Designing a minibinder against a bacterial Immunity protein 45 domain-containing protein

Our starting design is a 73-residue minibinder that lays two helices against its target, a bacterial Immunity protein 45 domain-containing protein. Nothing here is measured in a lab: every structure and outcome is a computed prediction.

The target sequence: MTWVKIKDYRRATLNAGTVFRFPAQVPFESIVDWMLMEDSISDSGFSLFCVSGYHSGQVELRLPAEAKTETNRSIMTRWVCENWQQWIYTHAKVSDVWIREGYSAPEVLPDKNALEN

The starting binder: DIRALIRFLESRLKDLDNTEQYYAQQAENTTDPIEAAIFVSKAEAAFRGAVTVKDQLIVLRRLLREVERRENQ

On the binder's first helix, Asp17, Glu20 and Gln21 hydrogen-bond to target loops carrying Gln25, Thr90 and His91. Its second helix runs from the target's Val26 and Pro27, past a strand bearing Glu60 and Arg62, to Pro64 and Trp87. This is our first working design, and a variant replaces it only by doing better.

Variant 1. We change the binder's Glu20 to Lys, Ala24 to Ser, Ala43 to Val and Glu44 to Arg, and predicted affinity is compromised. The original glutamates hydrogen-bond to target His91 and His55, and both alanines rest against target Val26. The variant cannot be placed reliably, so charge reversal and crowding are only possible explanations.

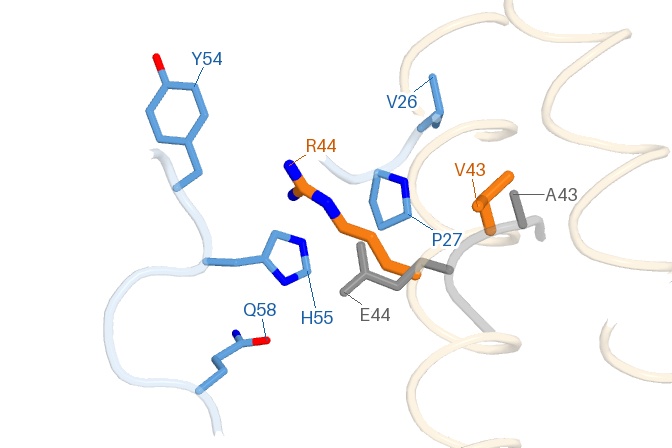
Glu44 to Arg and Ala43 to Val, with old side chains gray, new ones orange, and target residues including Val26, Pro27 and His55 blue. Here and below, any dashes link polar atoms that lie close in one sampled model; only those that persist from model to model count as bonds in the text.

Variant 2. In the modelled complex, the Ile58 to Phe variant binds less favorably than the working design. Ile58, on the second helix, sits against target Asp43, Pro64 and Trp87. A larger ring may be hard to accommodate in this version of the binder, but its position is too uncertain to tell.

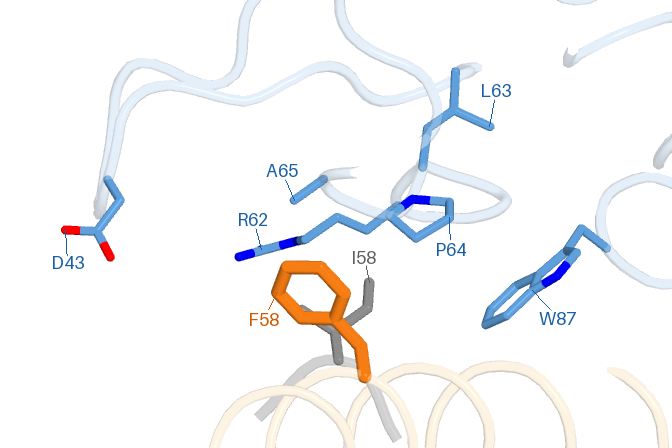
Ile58 to Phe, beside target Asp43, Pro64 and Trp87.

Variant 3. If the binder takes on Phe47 to Ile, its engagement with the target is expected to be impaired. Midway along the second helix, Phe47 meets an aromatic cluster of target Phe28, Trp34 and Tyr89. Isoleucine plausibly covers less of it, though no dependable structure shows this. We keep the starting design.

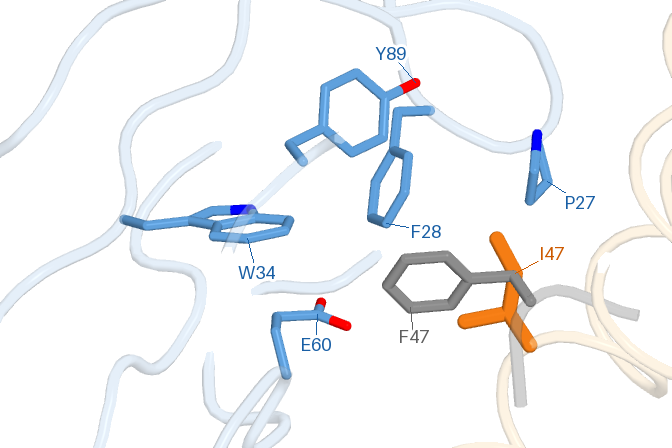
Phe47 to Ile, among target Phe28, Trp34 and Tyr89.

Variant 4. With Glu20 to Gln, Gln21 to His and Leu57 to Val, predicted affinity improves. Gln20 keeps the hydrogen bond to target His91, touches Pro27 and adds a bond to the Val26 backbone, perhaps because an amide can donate hydrogen bonds where a carboxylate cannot. His21 still bonds to target Gln25 and leans on His91, though it loses the bond there. Val57 settles against target Trp87, which leucine only grazed. We cannot divide the credit, and all three enter the working design.

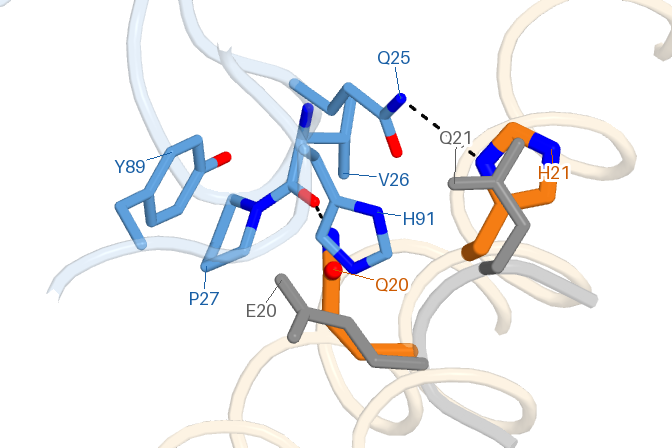
Glu20 to Gln and Gln21 to His, near target Gln25, Val26, Pro27 and His91.

Variant 5. The variant with Asp17 to Glu, Glu44 to Asp and Arg61 to Phe is modelled to bind far less favorably. In the working design, Asp17 bonds to target Thr90, Glu44 bonds to His55, and Arg61 lies against Trp87. Altering the reach of the acids could disrupt those bonds, but the new arrangement is unresolved.

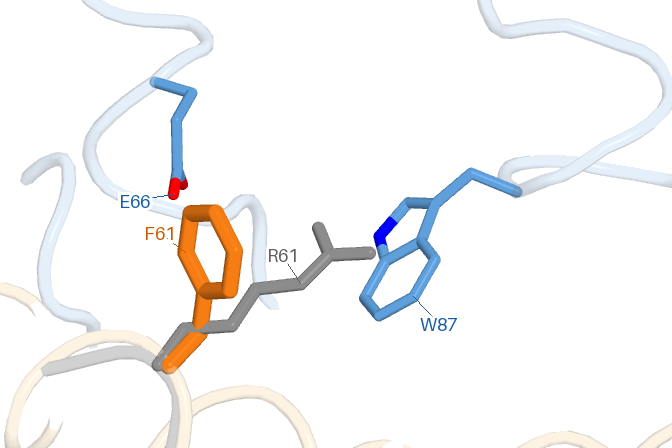
Arg61 to Phe, overlaid on the earlier design's pose, near target Glu66 and Trp87.

Variant 6. If the binder now takes on Ile58 to Phe, its predicted engagement is greatly enhanced. The ring keeps target Pro64 and Trp87 as partners and exchanges the charged Asp43 and Arg62 for Leu61, plausibly a better match for a nonpolar side chain. Elsewhere, binder Leu13 reaches target Trp87, while binder Arg65 loses a salt bridge to Asp43. The same mutation hurt in variant 2, so its value depends on one or more of the changes from variant 4. Phe58 is carried forward.

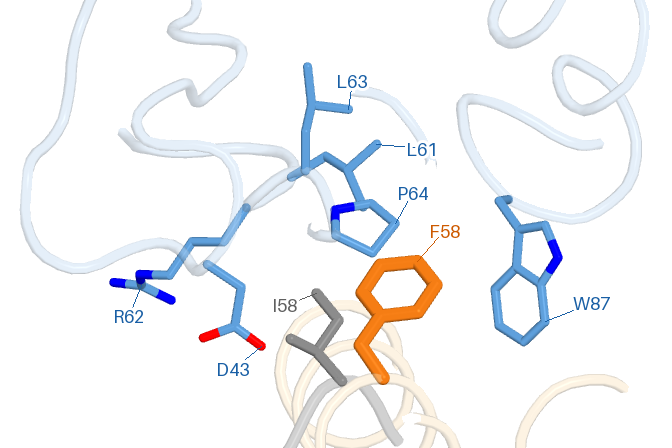
Ile58 to Phe, with target Leu61, Pro64 and Trp87.

Variant 7. For Asp17 to Asn, His21 to Gln and Phe58 to Thr, predicted affinity falls sharply. Asn17 preserves the hydrogen bonds to target Thr90 and His91, but Gln21 only brushes Gln25 and His91. Thr58 touches target Asp43 and gives up Leu61, Pro64 and Trp87. Uncovering that hydrophobic patch probably contributes, although the mutation is not tested alone.

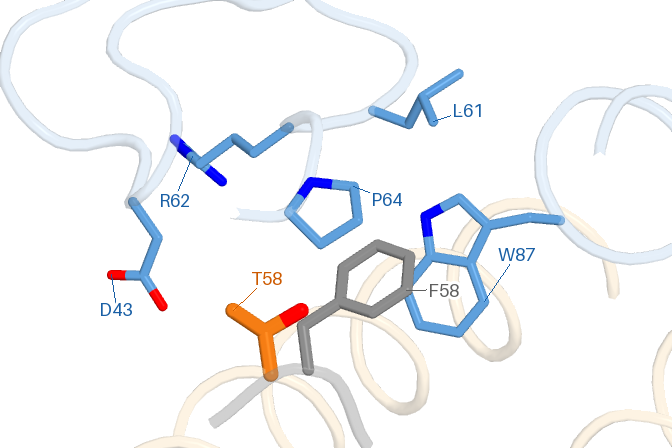
Phe58 to Thr, near target Asp43, Leu61, Pro64 and Trp87.

Variant 8. Modelled with Asp17 to Glu, Ala24 to Glu, Val51 to Arg and Asp55 to Gln, the binder holds the target far less well. Ala24 and Val51 are compact residues lying against target Val26 and Glu60, and Asp55 pairs with target Arg62. No trustworthy pose emerges, but long charged side chains may crowd those contacts, and neutral glutamine cannot form the salt bridge.

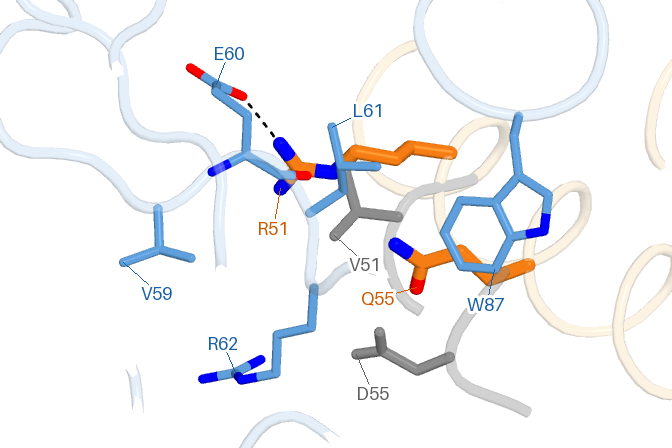
Val51 to Arg and Asp55 to Gln, along target Glu60, Leu61 and Arg62.

Variant 9. Give the binder Ala43 to Asp, Asp55 to Ala and Arg65 to Lys, and its engagement is expected to be severely impaired. Beforehand, Ala43 touches target Val26, while Asp55 and Arg65 form salt bridges with target Arg62 and Glu66. The new contacts are unknown, though placing a charge against valine and deleting an ion pair could both be costly.

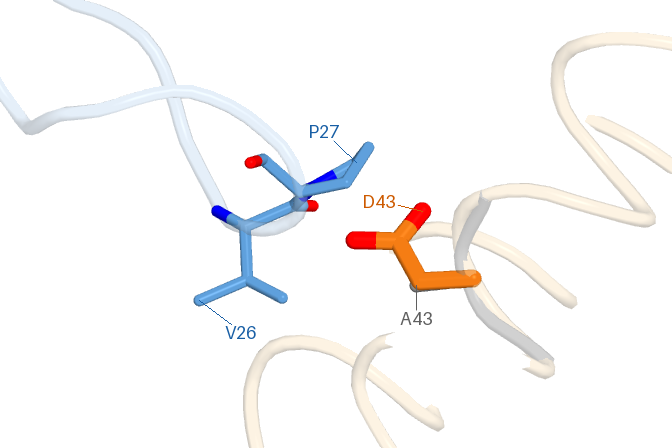
Ala43 to Asp, overlaid on the earlier design's pose, beside target Val26 and Pro27.

Variant 10. With Glu28 to Met, Glu44 to Ser, Phe58 to Ile and Arg62 to Lys, computed affinity is badly compromised. Met28 scarcely reaches target Val26. Ser44 stays against target Pro27 but loses the bond to His55, and Lys62 fails to keep arginine's salt bridge with target Asp43. Ile58 trades target Leu61 for Asp43 and Arg62, undoing variant 6, which probably explains some of the loss.

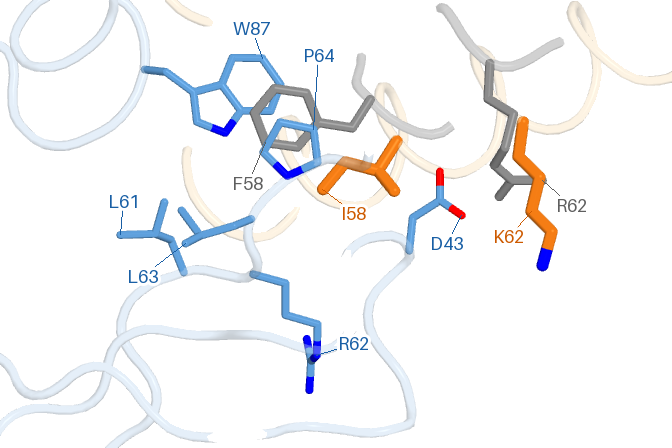
Binder Phe58 to Ile and Arg62 to Lys, near target Asp43, Leu61 and Trp87.

Variant 11. The Gln20 to Phe variant binds less favorably in the modelled complex. The ring lies against target Gln25, Val26, Pro27 and His91, but cannot make glutamine's hydrogen bonds to His91 and the Val26 backbone. Farther away, binder Asp55 loses its salt bridge to target Arg62. These loops seem to value a hydrogen-bonding partner over extra bulk.

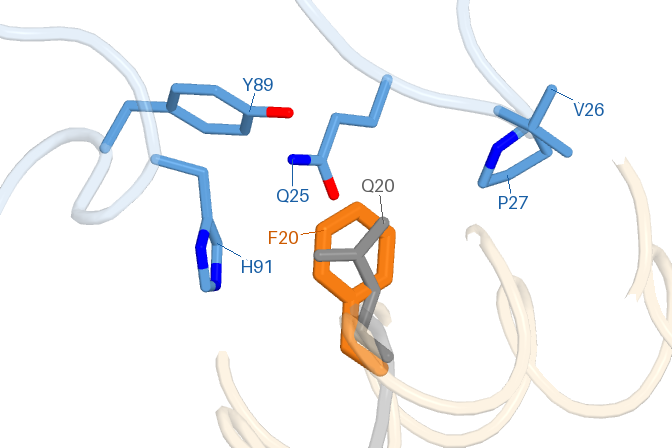
Gln20 to Phe, among target Gln25, Val26, Pro27 and His91.

Variant 12. If the binder takes on Ala43 to Glu, its predicted engagement is greatly impaired. Alanine offers target Val26 a small methyl group, whereas glutamate is long and costly to strip of water. That explanation is an inference, since the variant has no reliable placement, but it also fits the aspartate in variant 9.

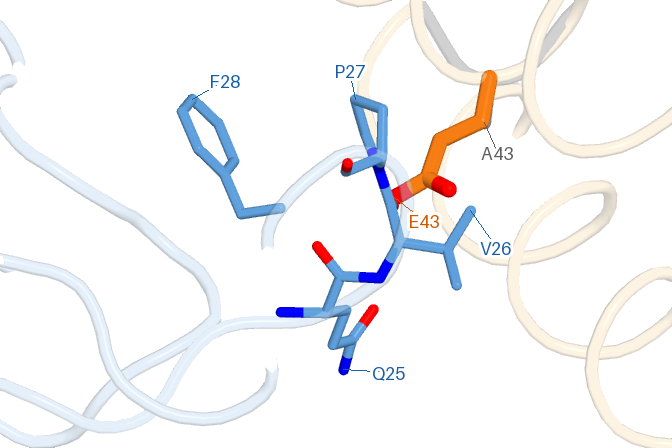
Ala43 to Glu, overlaid on the earlier design's pose, near target Val26, Pro27 and Phe28.

Variant 13. For Asp17 to Ile, Ile34 to Val, Phe47 to Ile and Val59 to Ala, predicted affinity is improved. Ile17 replaces hydrogen bonds to target Thr90 and His91 with packing against Thr90. Ile47 keeps target Phe28 and gains Pro27, leaving Trp34, Glu60 and Tyr89. Binder positions 34 and 59 have no consistent target contact before or after, and Gln20 swaps its contact with target Pro27 for a bond to Gln25. These contacts do not clearly explain the gain, especially as Phe47 to Ile alone hurt the starting design. All four mutations join the working design.

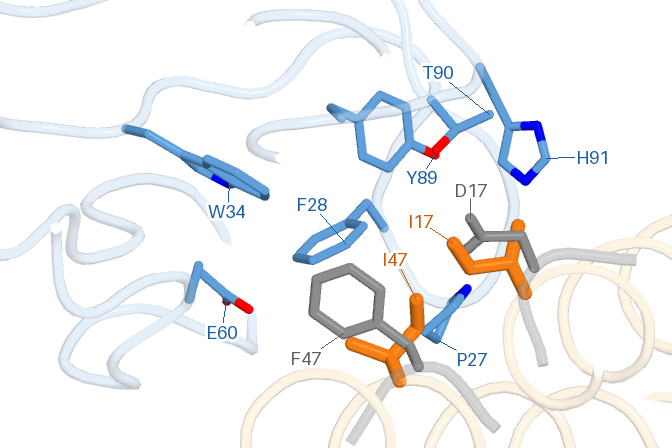
Phe47 to Ile and Asp17 to Ile, with target Pro27, Phe28, Thr90 and His91.

Variant 14. The variant with Gln20 to Glu, Val51 to Met, Val57 to Leu and Ala59 to Tyr is computed to bind far less favorably. This reverses two mutations from variant 4, putting at risk Gln20's hydrogen bonds and Val57's fit against target Trp87. It also enlarges the residue facing target Glu60, and one with no steady partner. Without a credible pose, we cannot say which matters most.

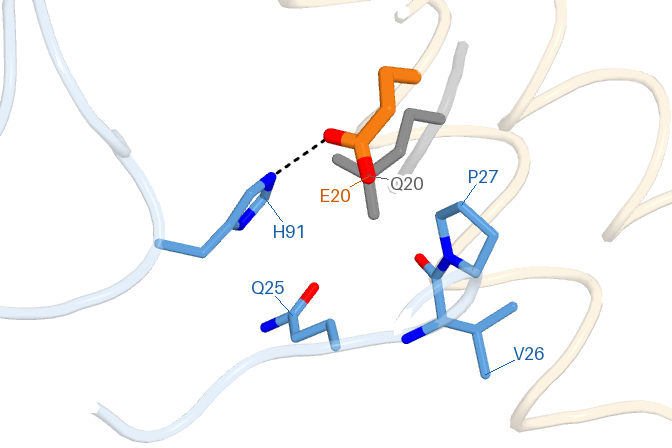
Gln20 to Glu, beside target Gln25, Val26 and His91.

Variant 15. Should the binder take on Leu13 to Thr, His21 to Asn, Arg48 to His and Arg62 to Ser, its engagement is expected to be much weaker. Leu13 touches target Trp87, His21 meets Gln25 and His91, and the two arginines pair with target Glu60 and Asp43. Shorter, largely neutral replacements would probably forfeit both salt bridges, although the resulting complex is uncertain.

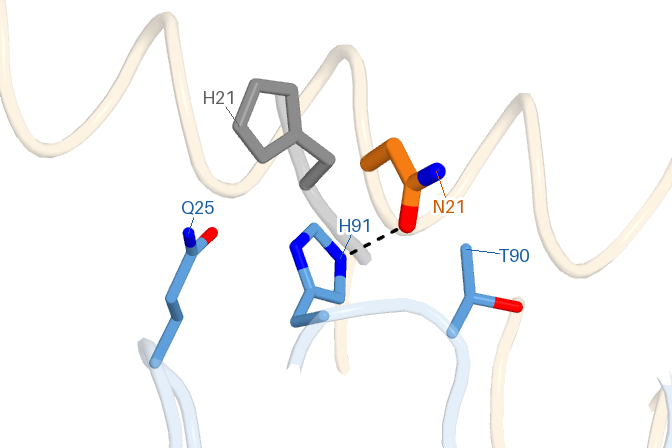
His21 to Asn, near target Gln25, Thr90 and His91.

Variant 16. With Ile17 to Thr, Val40 to Ile and Phe58 to Trp, predicted affinity declines. Thr17 adds target His91 to the contact with Thr90, while Ile40 keeps target Val26 but loses Pro27. Trp58 retains target Pro64 and Trp87, and reaches Trp79 in place of Leu61. The larger ring may fit less well, but any of the three could be responsible.

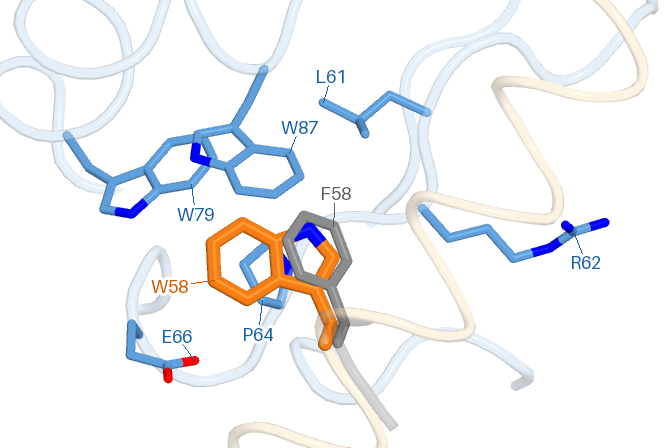
Phe58 to Trp, among target Leu61, Pro64, Trp79 and Trp87.

Variant 17. In the modelled complex, Val51 to Pro binds far less favorably than the working design. Val51 rests against target Glu60 from the middle of the second helix. Proline lacks the backbone amide hydrogen a helix relies on, so it may distort the main binding surface, though we have no firm structure to confirm that.

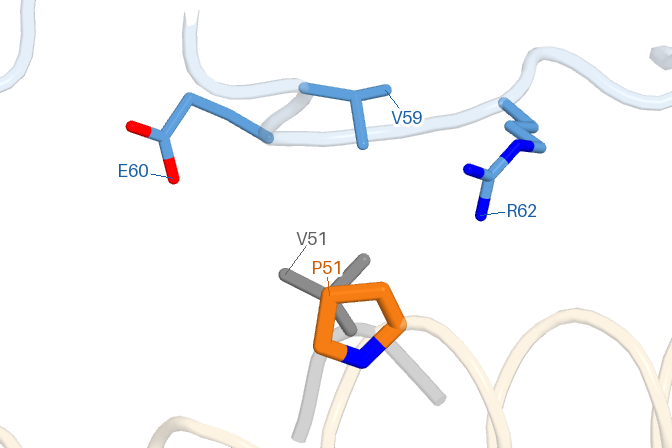
Val51 to Pro, overlaid on the earlier design's pose, near target Val59, Glu60 and Arg62.

The best design overall is variant 13, which also carries the mutations of variants 4 and 6. It is predicted to bind far better than the starting design, and its interface is modelled with confidence.

Its sequence: DIRALIRFLESRLKDLINTQHYYAQQAENTTDPVEAAIFVSKAEAAIRGAVTVKDQVFALRRLLREVERRENQ

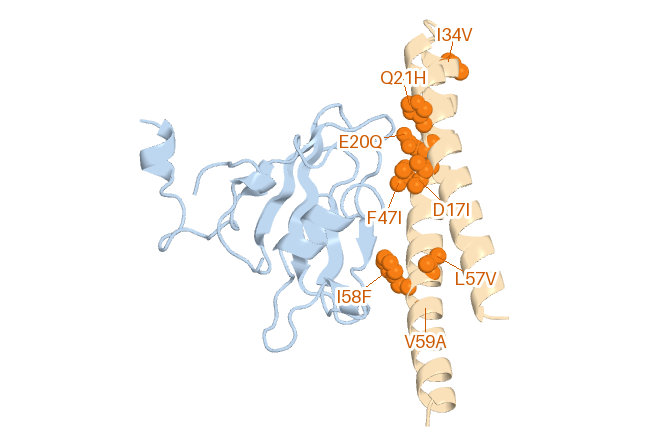
The final complex, with the target pale blue, the binder pale orange, and side chains that differ from the start as orange spheres.

So what does this target want from a binder? The predictions favor hydrophobic cover for its Leu61, Pro64 and Trp87, supplied by binder Phe58, with Leu13, Lys54 and Val57 also gathered around Trp87. Context matters, because Phe58 helps in a binder carrying Gln20, His21 and Val57, yet hurts in the starting one. At the target's Gln25 and His91, the predictions favor hydrogen-bonding side chains, particularly binder Gln20. Its Val26, Pro27 and Phe28 are met by small or medium nonpolar residues at binder positions 24, 40, 43 and 47, although Ile47, like Ile17 against target Thr90, succeeds only as part of a group.

Along the second helix, the favored design matches charges: binder Arg48, Asp55, Arg62 and Arg65 pair with target Glu60, Arg62, Asp43 and Glu66, respectively, and binder Glu44 bonds to target His55. Variants disturbing these pairs all fare worse, though always with other mutations present. The clearest things to avoid in the binder, each tested alone, are glutamate at position 43, phenylalanine at position 20 and proline at position 51.